The target is a DUF1330 domain-containing protein from Alphaproteobacteria.

Target sequence: MPVYVFGKLIVGHWDWYREYRSTTEPLVAQHGGRYLIKGGPSEKLEGDEPVGHAQVLIEFPDREAALNWYRDPAYARMIALRKKSGVITELTMIEGIPPAD

Starting minibinder sequence: NNERVRTLSETVTVGGRTFYIYVKVVGNDVHVRIRNLNSGVISYIPFHVSDLLDYKNLLDLFRFFHQADPDETDDEIEEVIKEMIRVVKKLLGL

In silico complex, binder last:
Amino acid sequence: MPVYVFGKLIVGHWDWYREYRSTTEPLVAQHGGRYLIKGGPSEKLEGDEPVGHAQVLIEFPDREAALNWYRDPAYARMIALRKKSGVITELTMIEGIPPAD
Amino acid sequence: NNERVRTLSETVTVGGRTFYIYVKVVGNDVHVRIRNLNSGVISYIPFHVSDLLDYKNLLDLFRFFHQADPDETDDEIEEVIKEMIRVVKKLLGL
Repeated sequence: MPVYVFGKLIVGHWDWYREYRSTTEPLVAQHGGRYLIKGGPSEKLEGDEPVGHAQVLIEFPDREAALNWYRDPAYARMIALRKKSGVITELTMIEGIPPAD
Repeated sequence: NNERVRTLSETVTVGGRTFYIYVKVVGNDVHVRIRNLNSGVISYIPFHVSDLLDYKNLLDLFRFFHQADPDETDDEIEEVIKEMIRVVKKLLGL
């Protein structure tokens, strides 16, 4: 069953992103994931909670793939890079509805 | 406080691709839409006027938001952002 990782980022400075991108994007693909959203425009239709500065949505084939990606030592270095840079990050794993045949 | 809204659009060609660059500035907030006329893909690049002072940071921001084709080269991407910056500065009189 597909699993989605939704990310909300608030970025003060982008100096971390080049290294993060060059490692993380191939790593997502290696774990069977694909980006559905990366920085797409957003519009708040209702509610008071901020949408966030930058957004990502990553689809994985199942929960195990998403968790294997998140726990990969190569990604751990990128989490540390991101946190050192002061980027405010919320990552949420959300299970999808099983696709109809 | 009434915020001024300014807009400018230009079409540019980079590496055999044609881009329609639409810039909207509201106060100090810059909203750029770049339509790749060959693919139909639209990139939305939001930033603050002060980001124009740090090209390296703005380029990293741009690489996040710009929906590049898989075969768009790093040199082509840098040419696109430079065209975007030129249009933004033209609108701002810089």

All structures and effects on binding described here are computed predictions, not measurements.

What does Asn57Ser, in the binder's second helix, do to the starting design?

It is predicted to weaken binding greatly. Asn57 rests against target His13 and Trp14, hydrogen bonding to the histidine and to the tryptophan's backbone. The shorter serine may be unable to hold this target loop in the starting design, though the mutant yields no reliable complex to inspect.

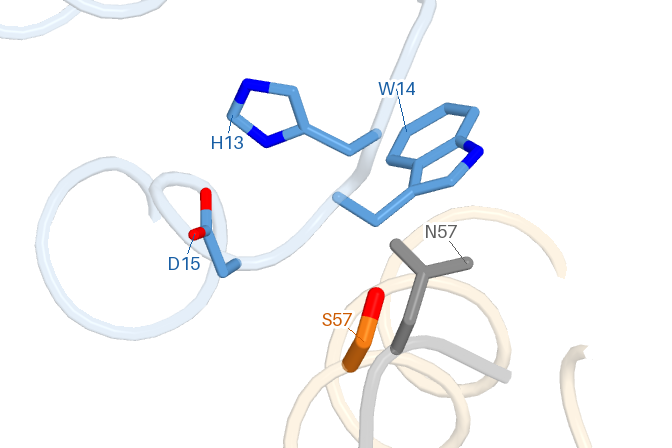
Asn57Ser, with the old side chain in gray, the new one in orange, and target His13, Trp14 and Asp15 in blue. The close-ups each come from a single predicted structure, whose polar contacts are dashed; the description keeps to bonds found in a majority of the models.

How do Asp54Glu, Asp60Glu and Leu61Phe fare together?

Predicted binding is much weaker, leaving the starting design ahead. Originally, binder loop residue Asp54 hydrogen bonds to target His13, while Asp60 and Leu61 in helix 2 touch target Trp14. Each mutation preserves charge but adds size, so crowding is plausible, although the mutant cannot be placed with confidence.

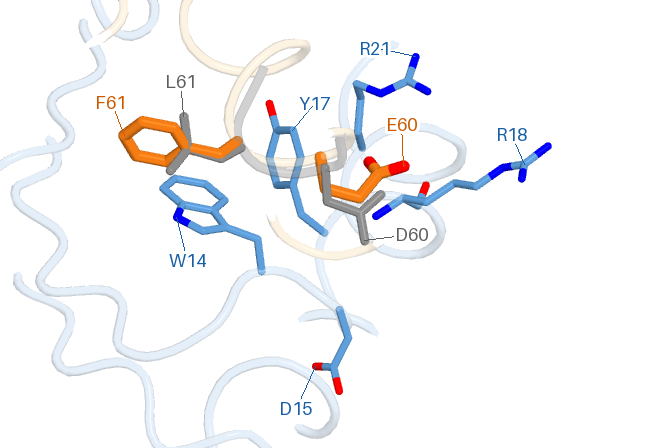
Asp60Glu and Leu61Phe near target Trp14, Tyr17 and Arg18.

What follows from combining Asn57Val, Leu61Trp and Phe64Leu in helix 2?

The combination is predicted to weaken binding sharply. Binder Phe64 normally fills a pocket formed by target Trp14, Tyr17, Lys38, Gly39, Ala54 and Val56. Leucine offers less surface there, valine lacks Asn57's hydrogen-bonding amide, and tryptophan adds bulk at 61. Without a dependable bound structure, the blame cannot be divided.

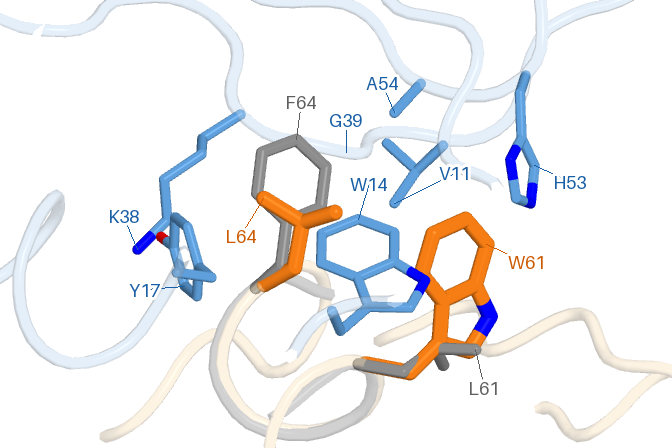
Phe64Leu and Leu61Trp, overlaid on the earlier complex, near target Trp14, Tyr17 and Ala54.

What is the effect of Asn57Ile, Asp60Ile and Phe65Leu?

Modelled binding weakens greatly. The mutant replaces polar side chains beside target Trp14 with branched hydrocarbons and removes the Phe65 ring, which lies against target Trp14, Gly39 and Ala54. Its placement is uncertain, but hydrophobicity alone seems insufficient for this surface.

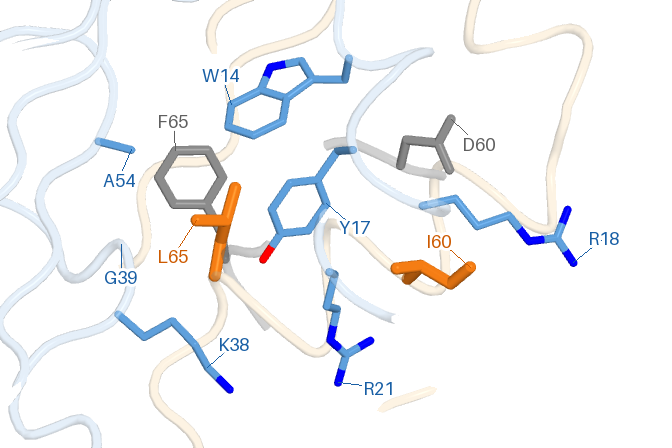
Phe65Leu and Asp60Ile with target Trp14, Arg18, Gly39 and Ala54.

How does Asp60Glu paired with Phe64Val compare with the start?

The pair is predicted to weaken binding. Glu60 still touches target Trp14, reaches Asp15 and forms a salt bridge with Arg18. The binder shifts, and Val64 keeps target Trp14 and Tyr17 and hydrogen bonds through its backbone to Arg21, but loses Lys38, Gly39, Ala54 and Val56. The new polar contacts may not repay an underfilled pocket.

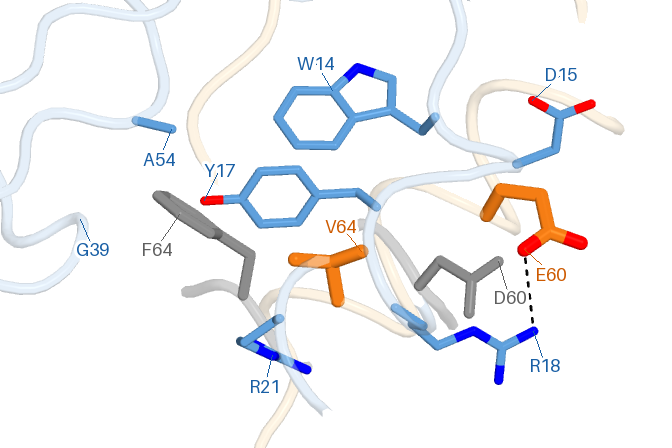
Phe64Val and Asp60Glu among target Trp14, Tyr17, Arg18 and Arg21.

What happens with Asp60Tyr alone?

Weaker binding is predicted, so the start remains the best design so far. Aspartate touches only target Trp14, whereas tyrosine also reaches Asp15 and Arg18. These added contacts do not explain the loss, though a large ring may fit awkwardly here.

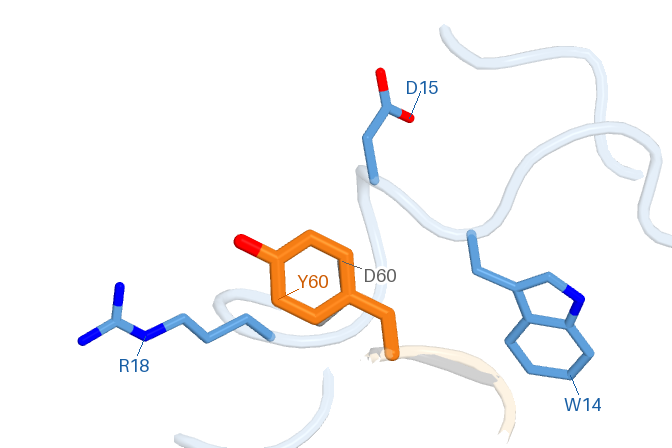
Asp60Tyr beside target Trp14, Asp15 and Arg18.

Where do Phe64Ala and Gln67Met take the design?

They are predicted to weaken binding severely, and no trustworthy complex emerges. Alanine strips away the pocket-filling ring. In the loop after helix 2, methionine lacks the amide of Gln67, a residue that hydrogen bonds to the backbone of target Lys38. Either loss could matter.

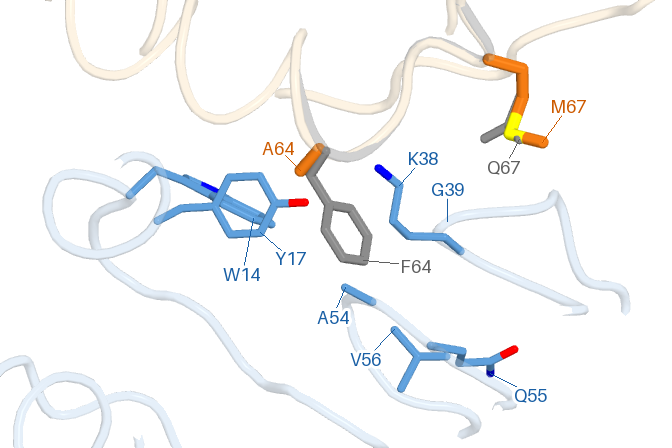
Phe64Ala and Gln67Met, superimposed on the earlier complex, with target Trp14, Tyr17 and Lys38.

What about Asp60Gly together with Leu61Lys?

This mutant is predicted to strengthen binding and becomes the best design so far. Gly60 only grazes target Trp14 and Tyr17, while Lys61 maintains leucine's contact with Trp14. Elsewhere, binder Asp54 settles against target His13, binder Arg63 meets target Arg18, and the Phe64 backbone hydrogen bonds to target Lys38. Glycine may let the helix sit closer, and lysine's long, positively charged side chain can suit an aromatic neighbor, but their contributions are not separated.

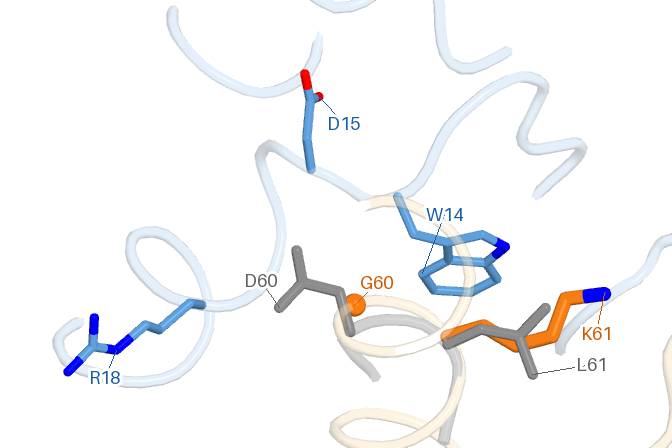
Asp60Gly and Leu61Lys near target Trp14, Asp15 and Arg18.

With Gly60 and Lys61 carried forward, what does Asn57Ser do?

The mutation is predicted to weaken binding and is left behind. Like asparagine, serine touches target His13 and hydrogen bonds to the Trp14 backbone. Binder Lys56 gains contact with target Asp15, while binder Asp54 stops leaning on His13. This small exchange does not clearly account for the result.

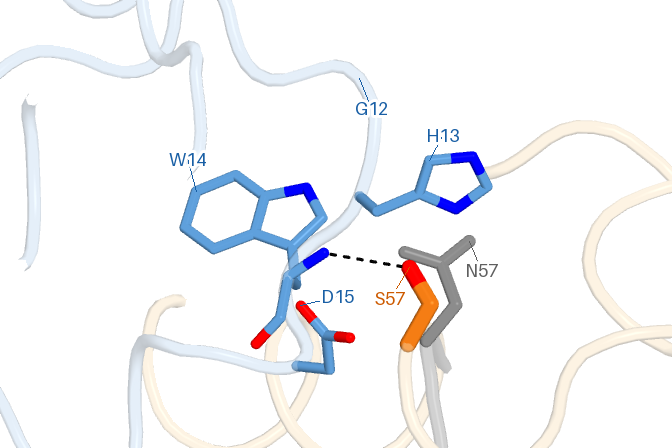
Asn57Ser alongside target Gly12, His13, Trp14 and Asp15.

How does the design respond to Phe65Arg and Asp74Gly?

Computed binding is far weaker, with no convincing bound arrangement. Phe65 had covered target Trp14, Gly39, His53 and Ala54, and Asp74 in helix 3 had formed a salt bridge with target Arg18. Putting a charge on the ring's patch could be costly, as could removing the acid.

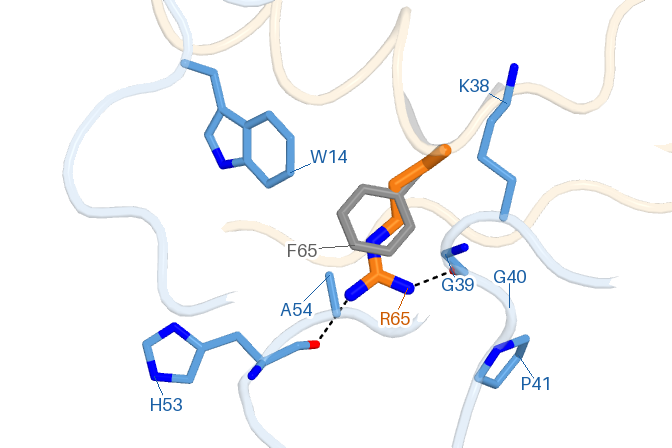
Phe65Arg with target Trp14, Gly39, His53 and Ala54.

What comes of Arg63Leu in helix 2?

It is predicted to strengthen binding, and Leu63 joins the best design so far. Arg63 touched target Tyr17 and Arg18 but held its positive charge near both Arg18 and Arg21. Leucine nestles against all of these, and its backbone hydrogen bonds to target Lys38. Target Arg18 also gains contact with binder Leu59 and switches its salt bridge from binder Asp74 to Glu78. Relief of charge repulsion is a likely explanation.

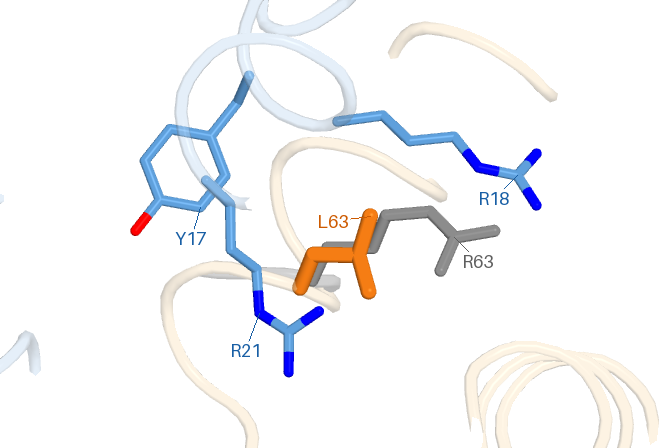
Arg63Leu beside target Tyr17, Arg18 and Arg21.

What results from adding Lys56Met, Phe64Gly and Glu78Phe?

Binding is predicted to weaken greatly. The binder docks differently: Gly64 makes no lasting contact, and Met56 takes over Phe64's pocket, whereas Lys56 merely brushed target Trp14 and Asp15. Phe78 exchanges the salt bridge to target Arg18 for contact with Val11, Trp14 and His53. Refilling the pocket from elsewhere apparently does not compensate.

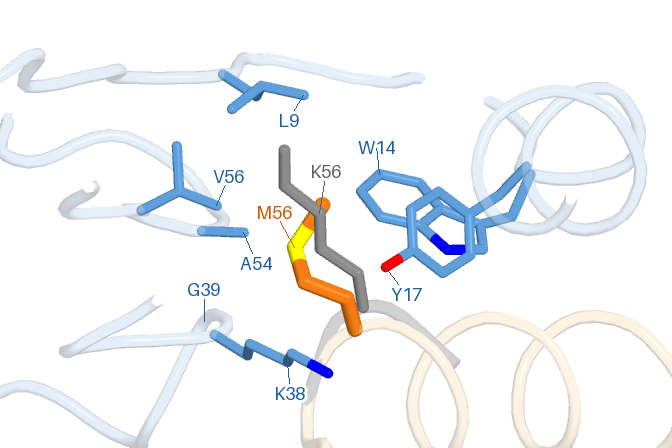
Lys56Met, with the old binder overlaid on the new arrangement, near target Trp14, Tyr17 and Val56.

Now that Leu63 is present, how does Asn57Ser fare?

Predicted binding is essentially unchanged, and Asn57 stays. Serine preserves the hydrogen bond to the target Trp14 backbone and leans on Trp14 instead of His13, while binder Lys56 reaches target Asp15. A better fit elsewhere may make asparagine less necessary.

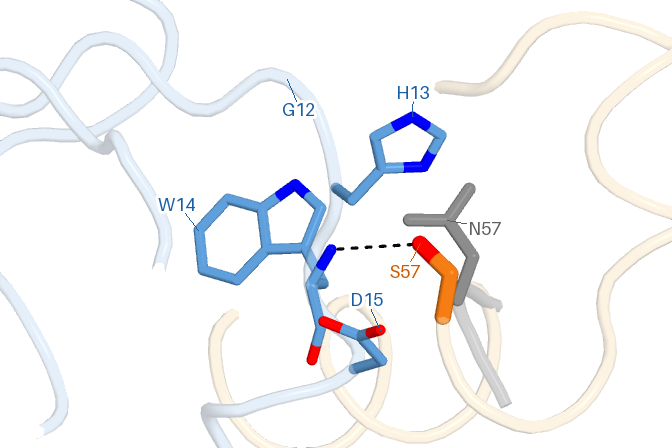
Asn57Ser near target His13, Trp14 and Asp15.

What does Gly60Met do?

A large weakening of binding is predicted. Methionine presses against target Trp14 and Arg18 where glycine made little contact. Binder Tyr44 and Pro46 gain contact with target His53, but binder Leu59 loses Arg18, and the salt bridges from binder Asp74 to target Arg21 and from Glu78 to Arg18 disappear. As with tyrosine, bulk at 60 seems to disturb the fit.

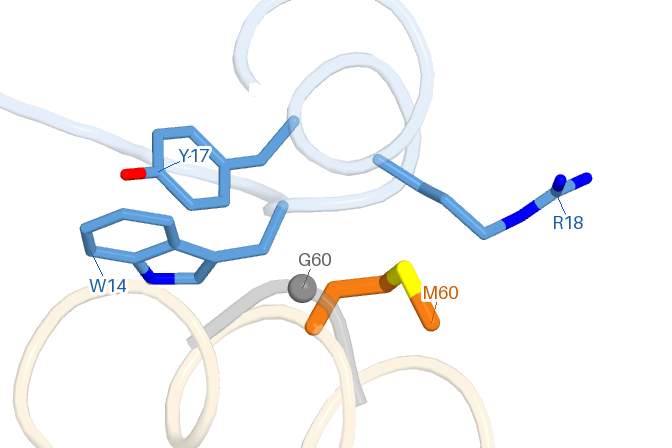
Gly60Met with target Trp14, Tyr17 and Arg18.

How do Pro46Ser, Asn57Ser and Phe65Tyr perform together?

They are predicted to strengthen binding, and all are carried forward. Position 46, in binder strand 4, has no persistent target contact before or after. Ser57 again keeps the bond to the target Trp14 backbone and trades His13 contact for Trp14, while binder Lys56 meets target Asp15. Tyr65 retains target Trp14 and Gly39 but loses His53. The contacts leave the gain unexplained. Serine may suit a strand better than proline, but no mutation can be credited alone.

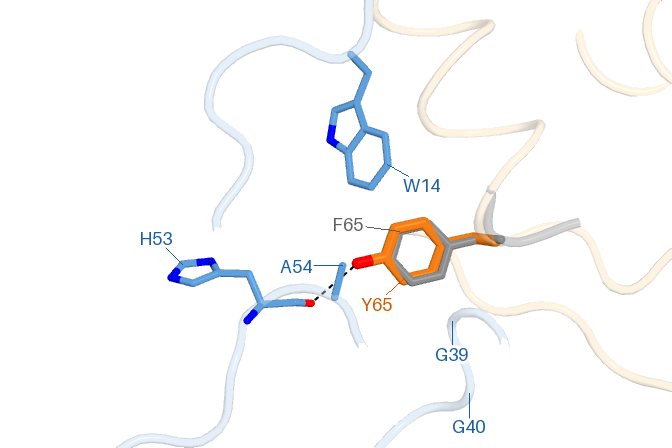
Phe65Tyr near target Trp14, Gly39 and His53.

What is the outcome of Tyr44Leu, Ser57Ile and Gln67Asn?

Expected binding weakens drastically, and the mutant has no reliable placement. Tyr44 in strand 4 had rested on target Pro41, while Ser57 and Gln67 bonded to the backbones of target Trp14 and Lys38, respectively. Losing the ring at 44, the hydroxyl at 57 or the reach at 67 could each contribute.

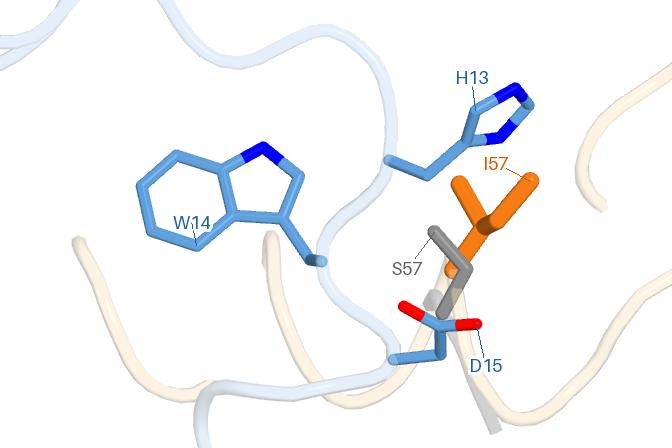
Ser57Ile, overlaid on the earlier complex, beside target His13, Trp14 and Asp15.

How does Phe64Trp compare with the best design so far?

It is predicted to leave binding about the same, so Phe64 is retained. Tryptophan occupies the same pocket and keeps the backbone hydrogen bond to target Lys38, adding target Leu9 and Gln55 but losing Gly39. Binder Ser57 no longer leans on target Trp14. The pocket seems to accept a larger ring without rewarding it.

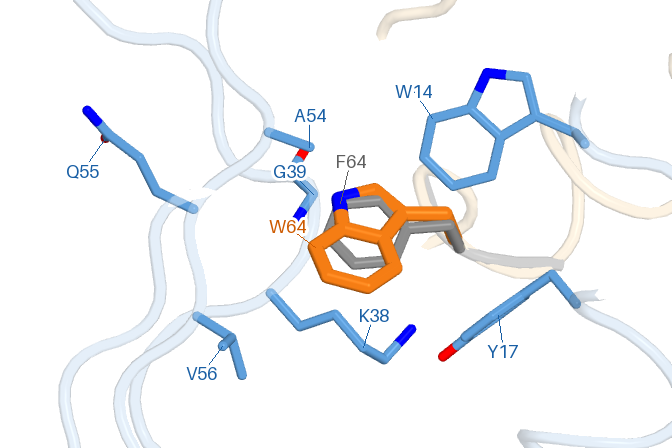
Phe64Trp among target Trp14, Tyr17, Lys38, Gln55 and Val56.

The best design overall carries Pro46Ser, Asn57Ser, Asp60Gly, Leu61Lys, Arg63Leu and Phe65Tyr. Its interface is modelled with confidence, and it is predicted to bind far more strongly than the start.

Final sequence: NNERVRTLSETVTVGGRTFYIYVKVVGNDVHVRIRNLNSGVISYISFHVSDLLDYKSLLGKFLFYHQADPDETDDEIEEVIKEMIRVVKKLLGL

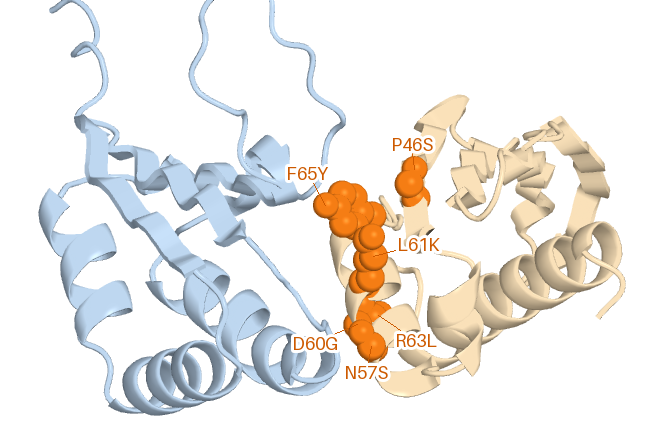
The final complex, with the target pale blue, the binder pale orange and side chains that differ from the start as orange spheres.

Against this target, the predictions favor a helix laid closely along Trp14. Binder position 64 suits phenylalanine or tryptophan in the pocket between target Trp14, Tyr17, Lys38 and Val56, supported by another aromatic ring at 65. Glycine at 60 paired with lysine at 61 is favored. Position 57 suits a small polar residue that bonds to the Trp14 backbone, with serine matching asparagine only once the rest of the interface has improved.

Near target Arg18 and Arg21, the predictions favor uncharged leucine at 63, with binder Asp74 and Glu78 supplying salt bridges. Binder Tyr44 and Gln67 add contacts to target Pro41 and Lys38, though neither is varied alone. The clearest things to avoid are bulk at 60 and positive charge at 63. Branched hydrophobic residues at 57 and nonaromatic residues at 64 or 65 also look unfavorable, though that evidence comes only from combined mutations.